Scientist: The target is a formyl transferase C-terminal domain-containing protein from Aphanomyces astaci, possibly just one domain of it.

Target sequence: MNMQMWRAVGETVGVMCAFASKSVMLIEMHVPSVADVAAMETHMATWTSPPRLDQVDAGSFFYDRFYNALWVRTADTKWVVVTKVQPAGRKVFTPADFANQNKLHPRTQYEFDAVLKE

Starting binder, an 82-residue minibinder: SLEEEFKRRLREVMDALDELEAKGKSSKEIISKAKRLIVYLSIIKSYGMDSPESEKYRKKFLKEAKELKKEIKKKLKKKKKQ

Where is the site?

Colleague: It spans the target's helical Ala38, Ala39, Thr42, His43, Ala45 and Thr46, and its loop residues Arg65, Phe66, Tyr67, Pro106 and Arg107. The binder meets it with its first and second helices. All structures and effects on binding here are computed by a model, not measured.

Scientist: Each trial makes replacements in the incumbent, the best binder so far. What about Asp18Tyr/Ile38Trp?

Colleague: Asp18 forms salt bridges with target Arg65 and Arg107, while Ile38 rests against target Ala39, His43 and Phe66. The pair is predicted to destabilize the complex, and no reliable binding arrangement emerges. Tyrosine gives up the negative charge and tryptophan may be too bulky, so either could be responsible.

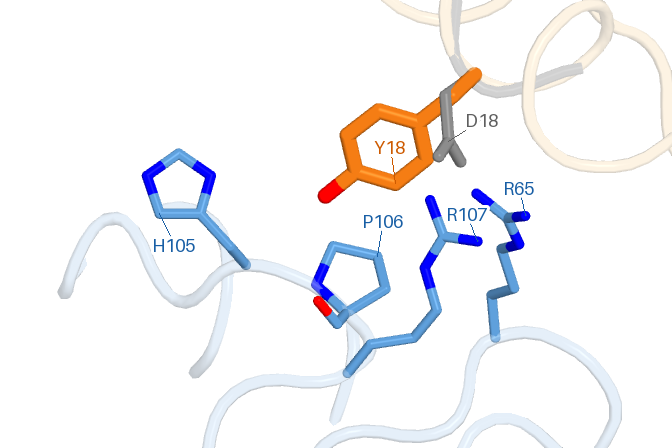
Asp18Tyr overlaid on the earlier pose near target Arg65, His105, Pro106 and Arg107, with the old side chain gray, the new one orange and target residues blue. Throughout, dashed lines are the polar contacts of just the one model drawn; the text goes by what most predictions agree on, which may be fewer bonds.

Scientist: And Lys7Arg/Leu41Gly?

Colleague: Lys7, on the first helix, touches target Ala45 and Thr46; Leu41, on the second, touches target Thr42. The prediction is a less stable complex, with the binder's position uncertain. Glycine removes a hydrophobic side chain and tends to loosen helices, which may matter more than exchanging positive residues.

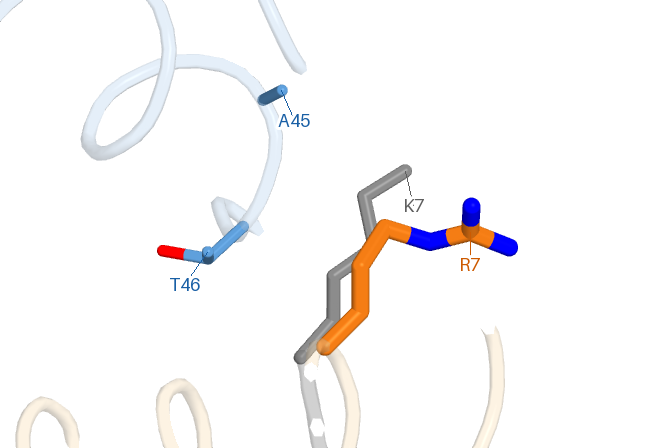
Lys7Arg beside target Ala45 and Thr46.

Scientist: What happens with Asp18Leu/Ile38Leu?

Colleague: These again alter the aspartate between the target's arginines and the isoleucine against its Phe66. They are predicted to destabilize the complex, leaving no trustworthy pose. Leucine cannot form salt bridges, and although it matches isoleucine in size, its different branching may fit poorly.

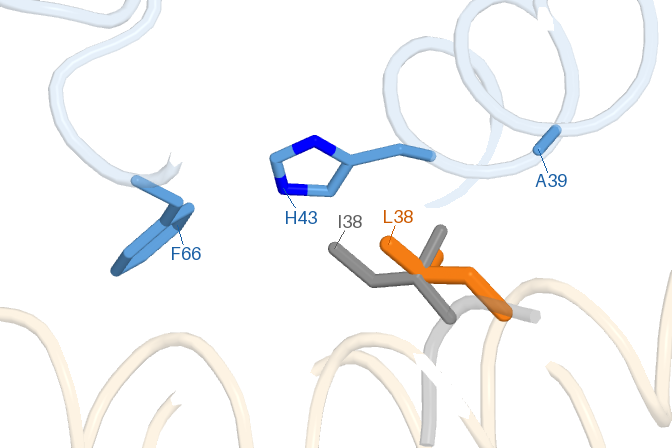
Ile38Leu with target Ala39, His43 and Phe66.

Scientist: How does Arg11His/Ile38Val fare?

Colleague: Arg11 hydrogen-bonds to the backbone of target Thr46, and Ile38 covers the target's Ala39, His43 and Phe66. Predicted stability falls, and the model cannot place the binder with confidence. Both new residues are shorter and may fail to reach their partners.

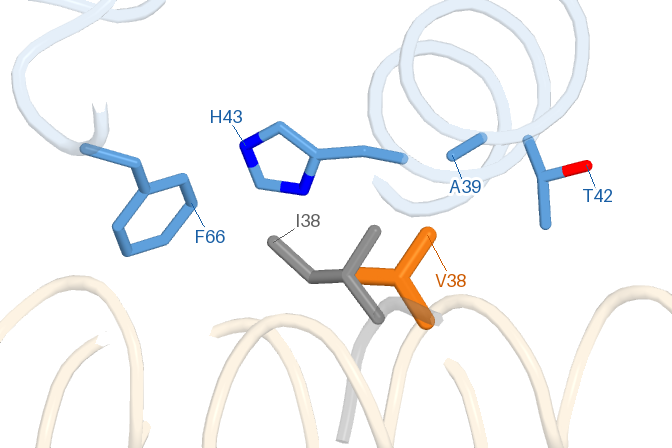
Ile38Val near target Ala39, Thr42, His43 and Phe66.

Scientist: What about Ala16Leu/Ser46Gly?

Colleague: Neither binder residue, on the first and second helices respectively, makes lasting contact with the target. Predicted stability is essentially unchanged. The new residues also stay off the interface, which probably explains the indifference.

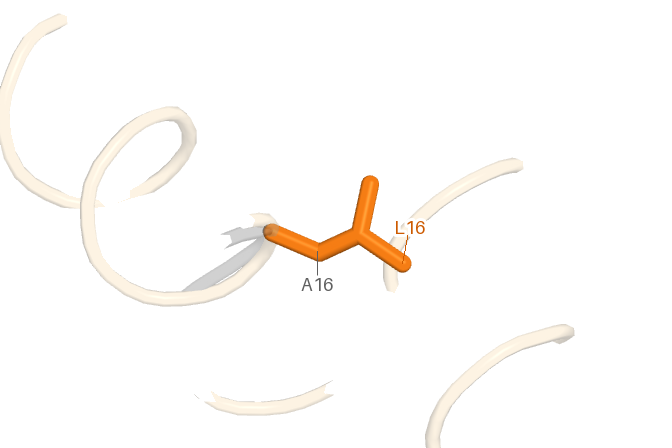
Ala16Leu, with no target residue close enough to draw.

Scientist: And Lys7Leu/Met14Leu?

Colleague: Lys7 lies against target Ala45 and Thr46, and Met14, further along the first helix, against target His43 and Phe66. This pair is predicted to stabilize the complex greatly and becomes the incumbent. Leu7 touches Ala45, while Leu14 only grazes the target's His43, Thr46, Arg65 and Phe66. Binder Ser42 shifts from target Thr42 to target Ala38. Leucine may suit the nonpolar alanine better than lysine does, and is less flexible than methionine, but the contacts hardly explain so large a gain.

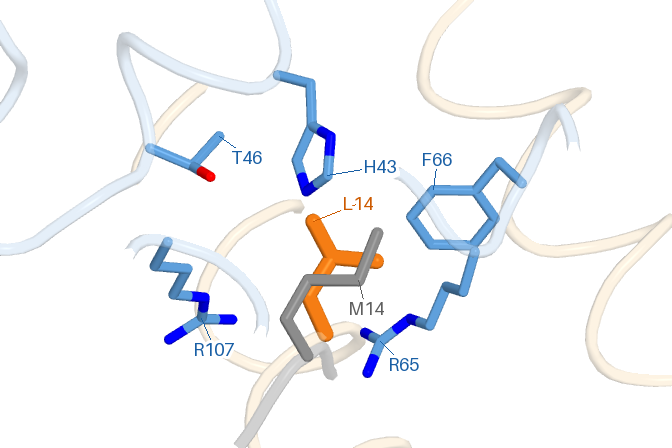
Met14Leu among target His43, Thr46, Arg65, Phe66 and Arg107.

Scientist: From that incumbent, what does Asp18Tyr/Lys45Glu do?

Colleague: Asp18 pairs with target Arg65 and Arg107, and Lys45, on the second helix, brushes target Thr42. The modelled complex is severely destabilized and has no dependable pose. Losing the salt bridges is a plausible cause, though the charge reversal at binder position 45 could contribute.

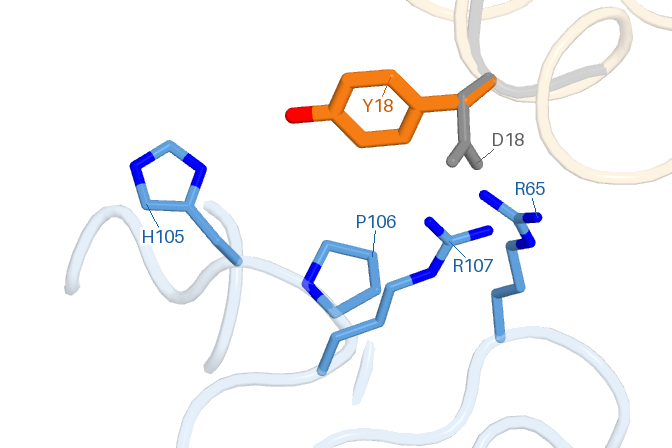
Asp18Tyr laid onto the earlier pose beside target Arg65, His105, Pro106 and Arg107.

Scientist: What about Leu10Met/Leu41Phe?

Colleague: These leucines sit against the target helix, Leu10 on its Thr46 and Leu41 on its Thr42. A large destabilization is predicted, and the docking becomes uncertain. A longer chain and an aromatic ring may not fit there, so hydrophobicity alone seems insufficient.

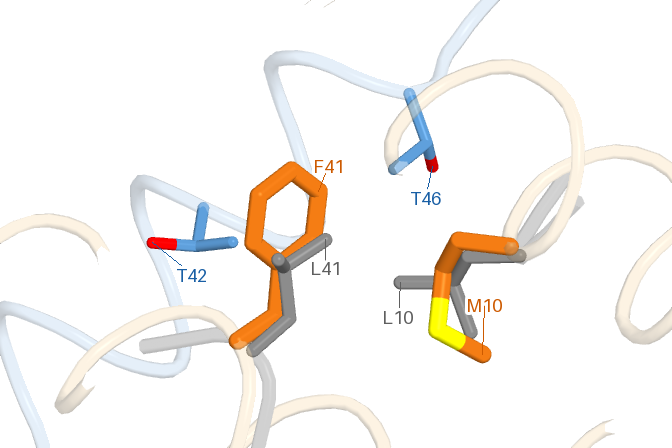
Leu10Met and Leu41Phe with target Thr42 and Thr46.

Scientist: And Asp15Ala/Ile38Leu?

Colleague: In the incumbent, Asp15 on the first helix forms a salt bridge with target Arg107, and Ile38 still touches target Ala39, His43 and Phe66. The pair is predicted to destabilize the complex sharply. Ala15 makes no persistent contact. Leu38 keeps His43 and Phe66 but loses Ala39, as does binder Ser42. Both the missing salt bridge and the looser fit on the target helix could matter.

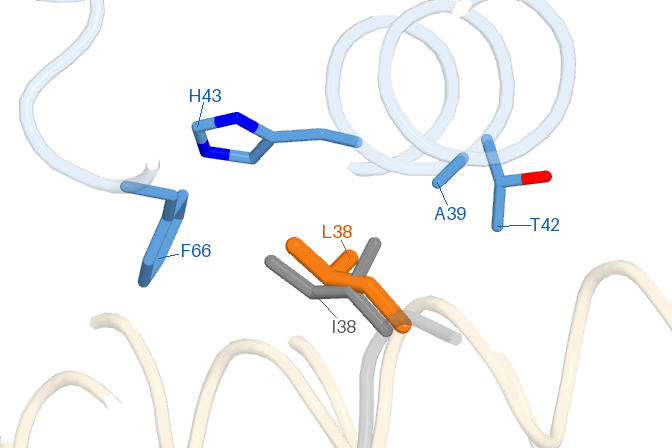
Ile38Leu beside target Ala39, Thr42, His43 and Phe66.

Scientist: How about Leu7Arg/Ile38Glu?

Colleague: Leu7 contacts target Ala45, and Ile38 occupies the patch by target Phe66. Predicted stability drops steeply, without a credible pose. Both replacements put charge against largely nonpolar surface, where shedding water is probably costly.

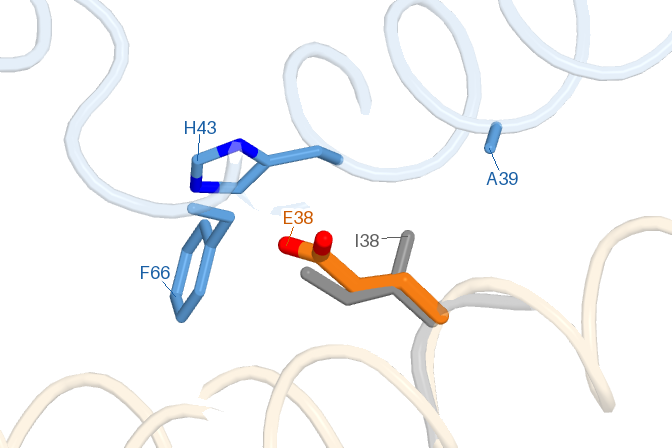
Ile38Glu overlaid on the earlier pose with target Ala39, His43 and Phe66.

Scientist: What comes of Glu21Arg/Lys35Glu?

Colleague: Glu21, on the first helix, lies against target Arg65 and forms a salt bridge with it. Lys35, on the second, lies along target Phe66 and Tyr67. Reversing both charges is predicted to destabilize the complex heavily, and the binder's placement is unresolved. Arg21 would likely repel Arg65, while glutamate offers the rings a shorter hydrocarbon stretch than lysine.

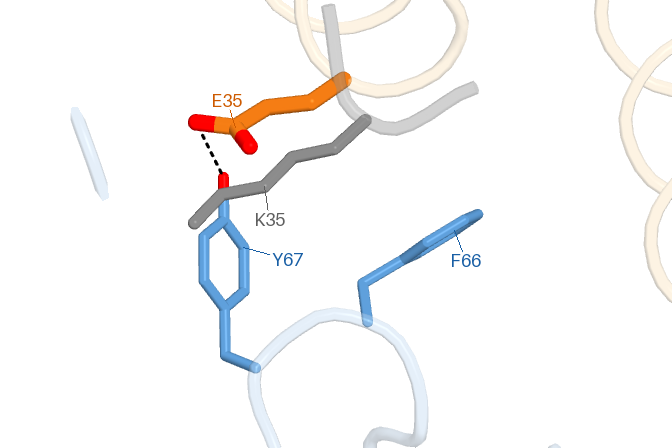
Lys35Glu next to target Phe66 and Tyr67.

Scientist: And Ile31Leu/Ser46Gly?

Colleague: Ile31, on the second helix, touches target Phe66; binder Ser46 is off the interface. Together they are predicted to stabilize the complex, so both enter the incumbent. Leu31 reaches target Arg65 as well as Phe66, while Gly46 makes no regular contact. Leucine's shape may cover that loop better. Ser46Gly appears in an earlier neutral pair, which points toward Leu31 without isolating it.

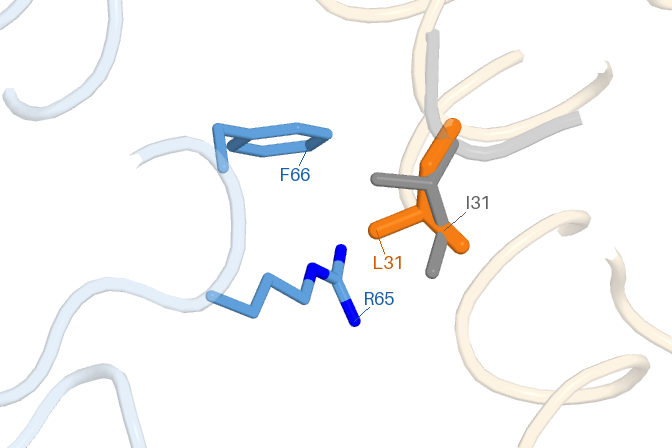
Ile31Leu with target Arg65 and Phe66.

Scientist: What does Leu41Thr/Ser42Tyr do?

Colleague: Leu41 meets target Thr42, and binder Ser42 nestles against target Ala38 and Ala39. The complex is predicted to be far less stable, with no convincing arrangement. Threonine shrinks a hydrophobic contact, and tyrosine may be too large where the helices approach closely.

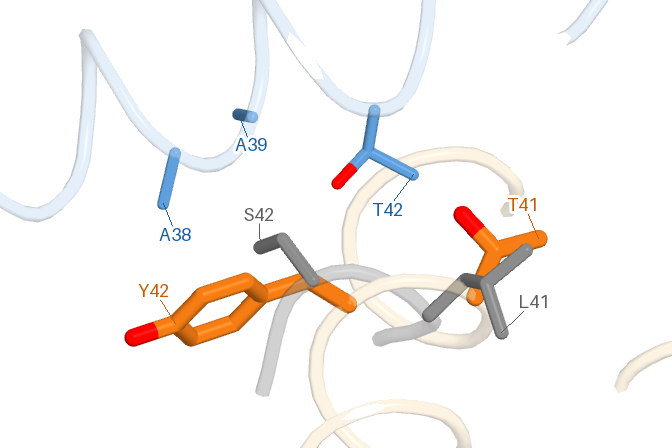
Leu41Thr and Ser42Tyr near target Ala38, Ala39 and Thr42.

Scientist: How about Asp18Glu/Ile38Lys?

Colleague: Asp18 bridges the target's Arg65 and Arg107, and Ile38 contacts its Ala39, His43 and Phe66. Strong destabilization is predicted, and the pose is unreliable. Glutamate keeps the charge but lengthens the reach, while lysine brings charge into a hydrophobic contact. Lysine could account for the loss alone, so glutamate's suitability remains open.

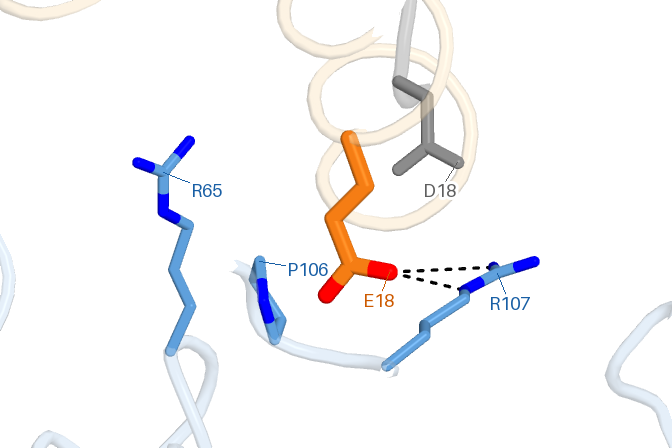
Asp18Glu near target Arg65, Pro106 and Arg107.

Scientist: And Glu21Asp/Ala34Glu?

Colleague: Glu21 pairs with target Arg65, and Ala34, on the second helix, sits against target Phe66. These are predicted to destabilize the complex substantially, leaving its geometry in doubt. Aspartate may fall short of the arginine, and glutamate may crowd the ring with a charged group.

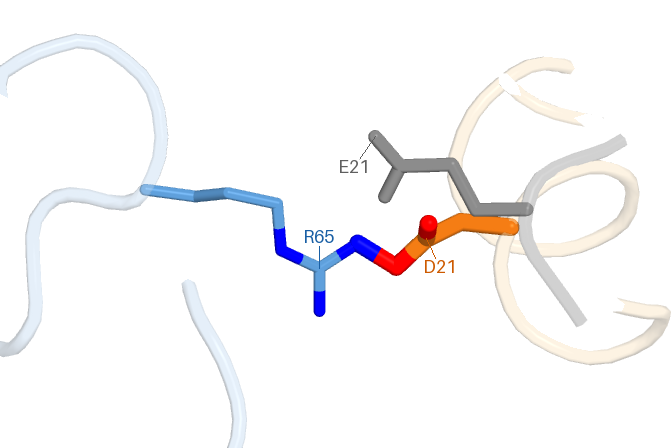
Glu21Asp beside target Arg65.

Scientist: What about Leu7Ile/Arg11Lys?

Colleague: Leu7 touches target Ala45, and Arg11 now rests against target Thr46. The predicted effect is stabilizing, and this becomes the incumbent. Ile7 and Lys11 keep those same partners, but binder Leu14 gains side-chain contact and a backbone hydrogen bond with target Arg107. The first helix may settle slightly differently, though neither replacement can be credited separately.

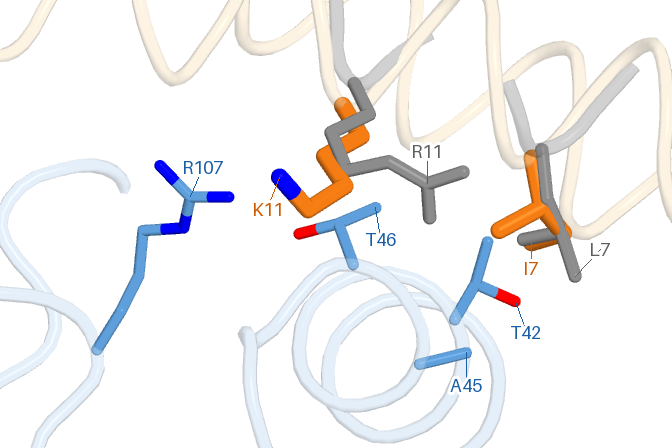
Leu7Ile and Arg11Lys with target Thr42, Ala45, Thr46 and Arg107.

Scientist: And Leu37Asn/Leu76Ile?

Colleague: Leu37 is on the binder's second helix and Leu76 on its third, neither in sustained contact with the target. The complex is predicted to be about as stable as before, so the incumbent stays. The new residues also remain off the interface, although that says little about how well the binder itself folds.

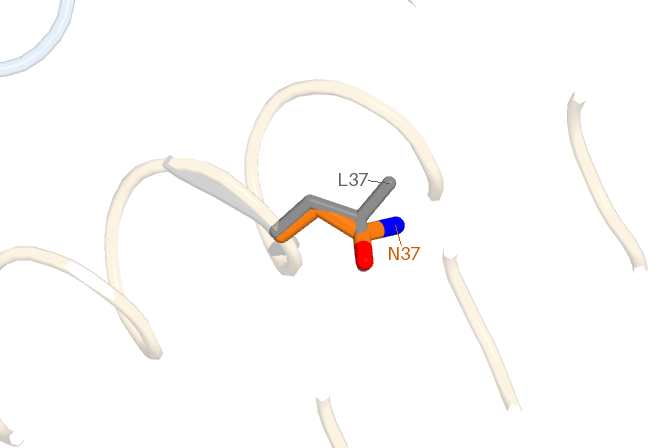
Leu37Asn, with no target residue near enough to show.

Scientist: What happens with Ile7Leu/Lys25Val?

Colleague: Ile7 lies on target Ala45, and Lys25 sits in a binder loop without a regular target partner. The pair is predicted to destabilize the complex. Leu7 still touches Ala45 and Val25 stays clear, but binder Leu14 loses its contact and hydrogen bond with target Arg107, and binder Glu21 no longer lies against target Arg65, though their salt bridge remains. This fits isoleucine helping to seat the first helix, but the loop replacement could also be responsible.

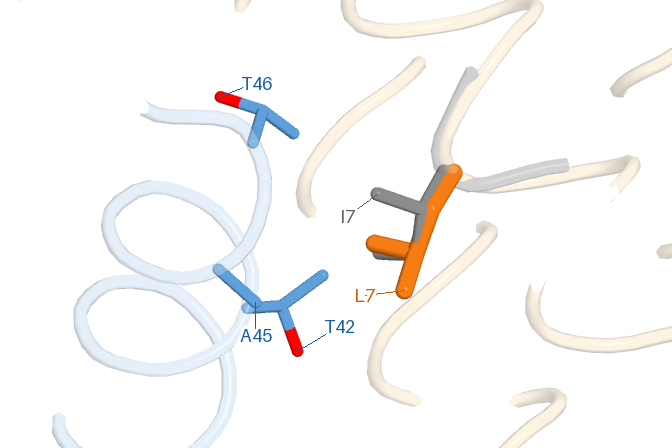
Ile7Leu near target Thr42, Ala45 and Thr46.

Scientist: And Leu10Ala/Glu21Asn?

Colleague: Leu10 covers target Thr46, and Glu21 makes its salt bridge with target Arg65. A major destabilization is predicted, with no well-defined pose. Alanine probably leaves a gap, and asparagine is shorter than glutamate and uncharged.

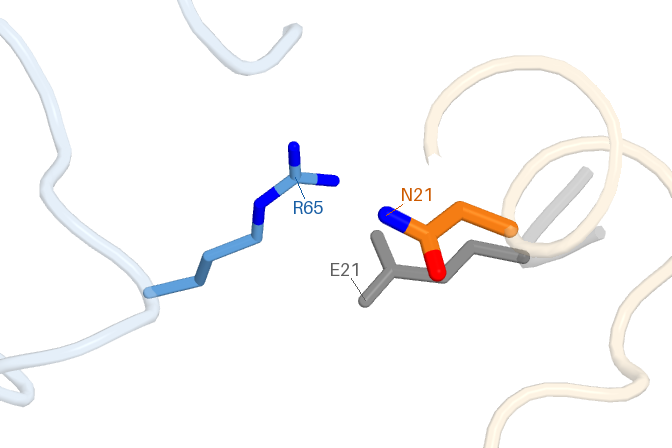
Glu21Asn laid onto the earlier pose beside target Arg65.

Scientist: Which design is best overall?

Colleague: The incumbent carrying Lys7Ile/Arg11Lys/Met14Leu/Ile31Leu/Ser46Gly. Its complex is predicted to be far more stable than the starting one, and its interface is confidently modelled.

Final sequence: SLEEEFIRRLKEVLDALDELEAKGKSSKEILSKAKRLIVYLSIIKGYGMDSPESEKYRKKFLKEAKELKKEIKKKLKKKKKQ

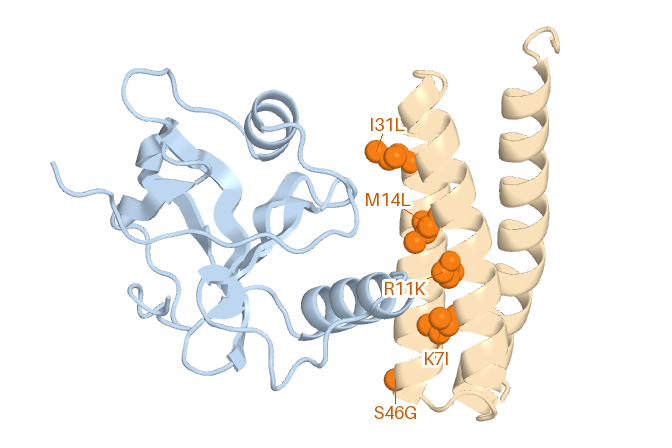
The whole final complex, with the target pale blue, the binder pale orange and side chains that differ from the start as orange spheres.

Scientist: So what does this target want from a binder?

Colleague: The predictions favor acidic residues facing the target's arginines: Asp15 toward Arg107, Glu21 toward Arg65, and Asp18 toward both. Around target Phe66 they favor the binder's nonpolar Leu17, Leu31, small Ala34 and Ile38, with Lys35 lying along that ring and target Tyr67.

Along the target helix, they favor medium-sized aliphatic side chains: binder Ile7 on Ala45, Leu10 on Thr46, Leu41 on Thr42, and Leu14 between Thr46 and the loop's Arg107. Binder Lys11 also rests on Thr46, and small Ser42 fits against the target's Ala38 and Ala39.

They disfavor removing or reversing the acidic charges, adding charge at binder positions 34 or 38, and greatly enlarging or shrinking the residues that meet the target helix. Every pair that replaces binder Ile38 is predicted to destabilize the complex. Because the replacements all come in pairs, these preferences for single positions remain inferences.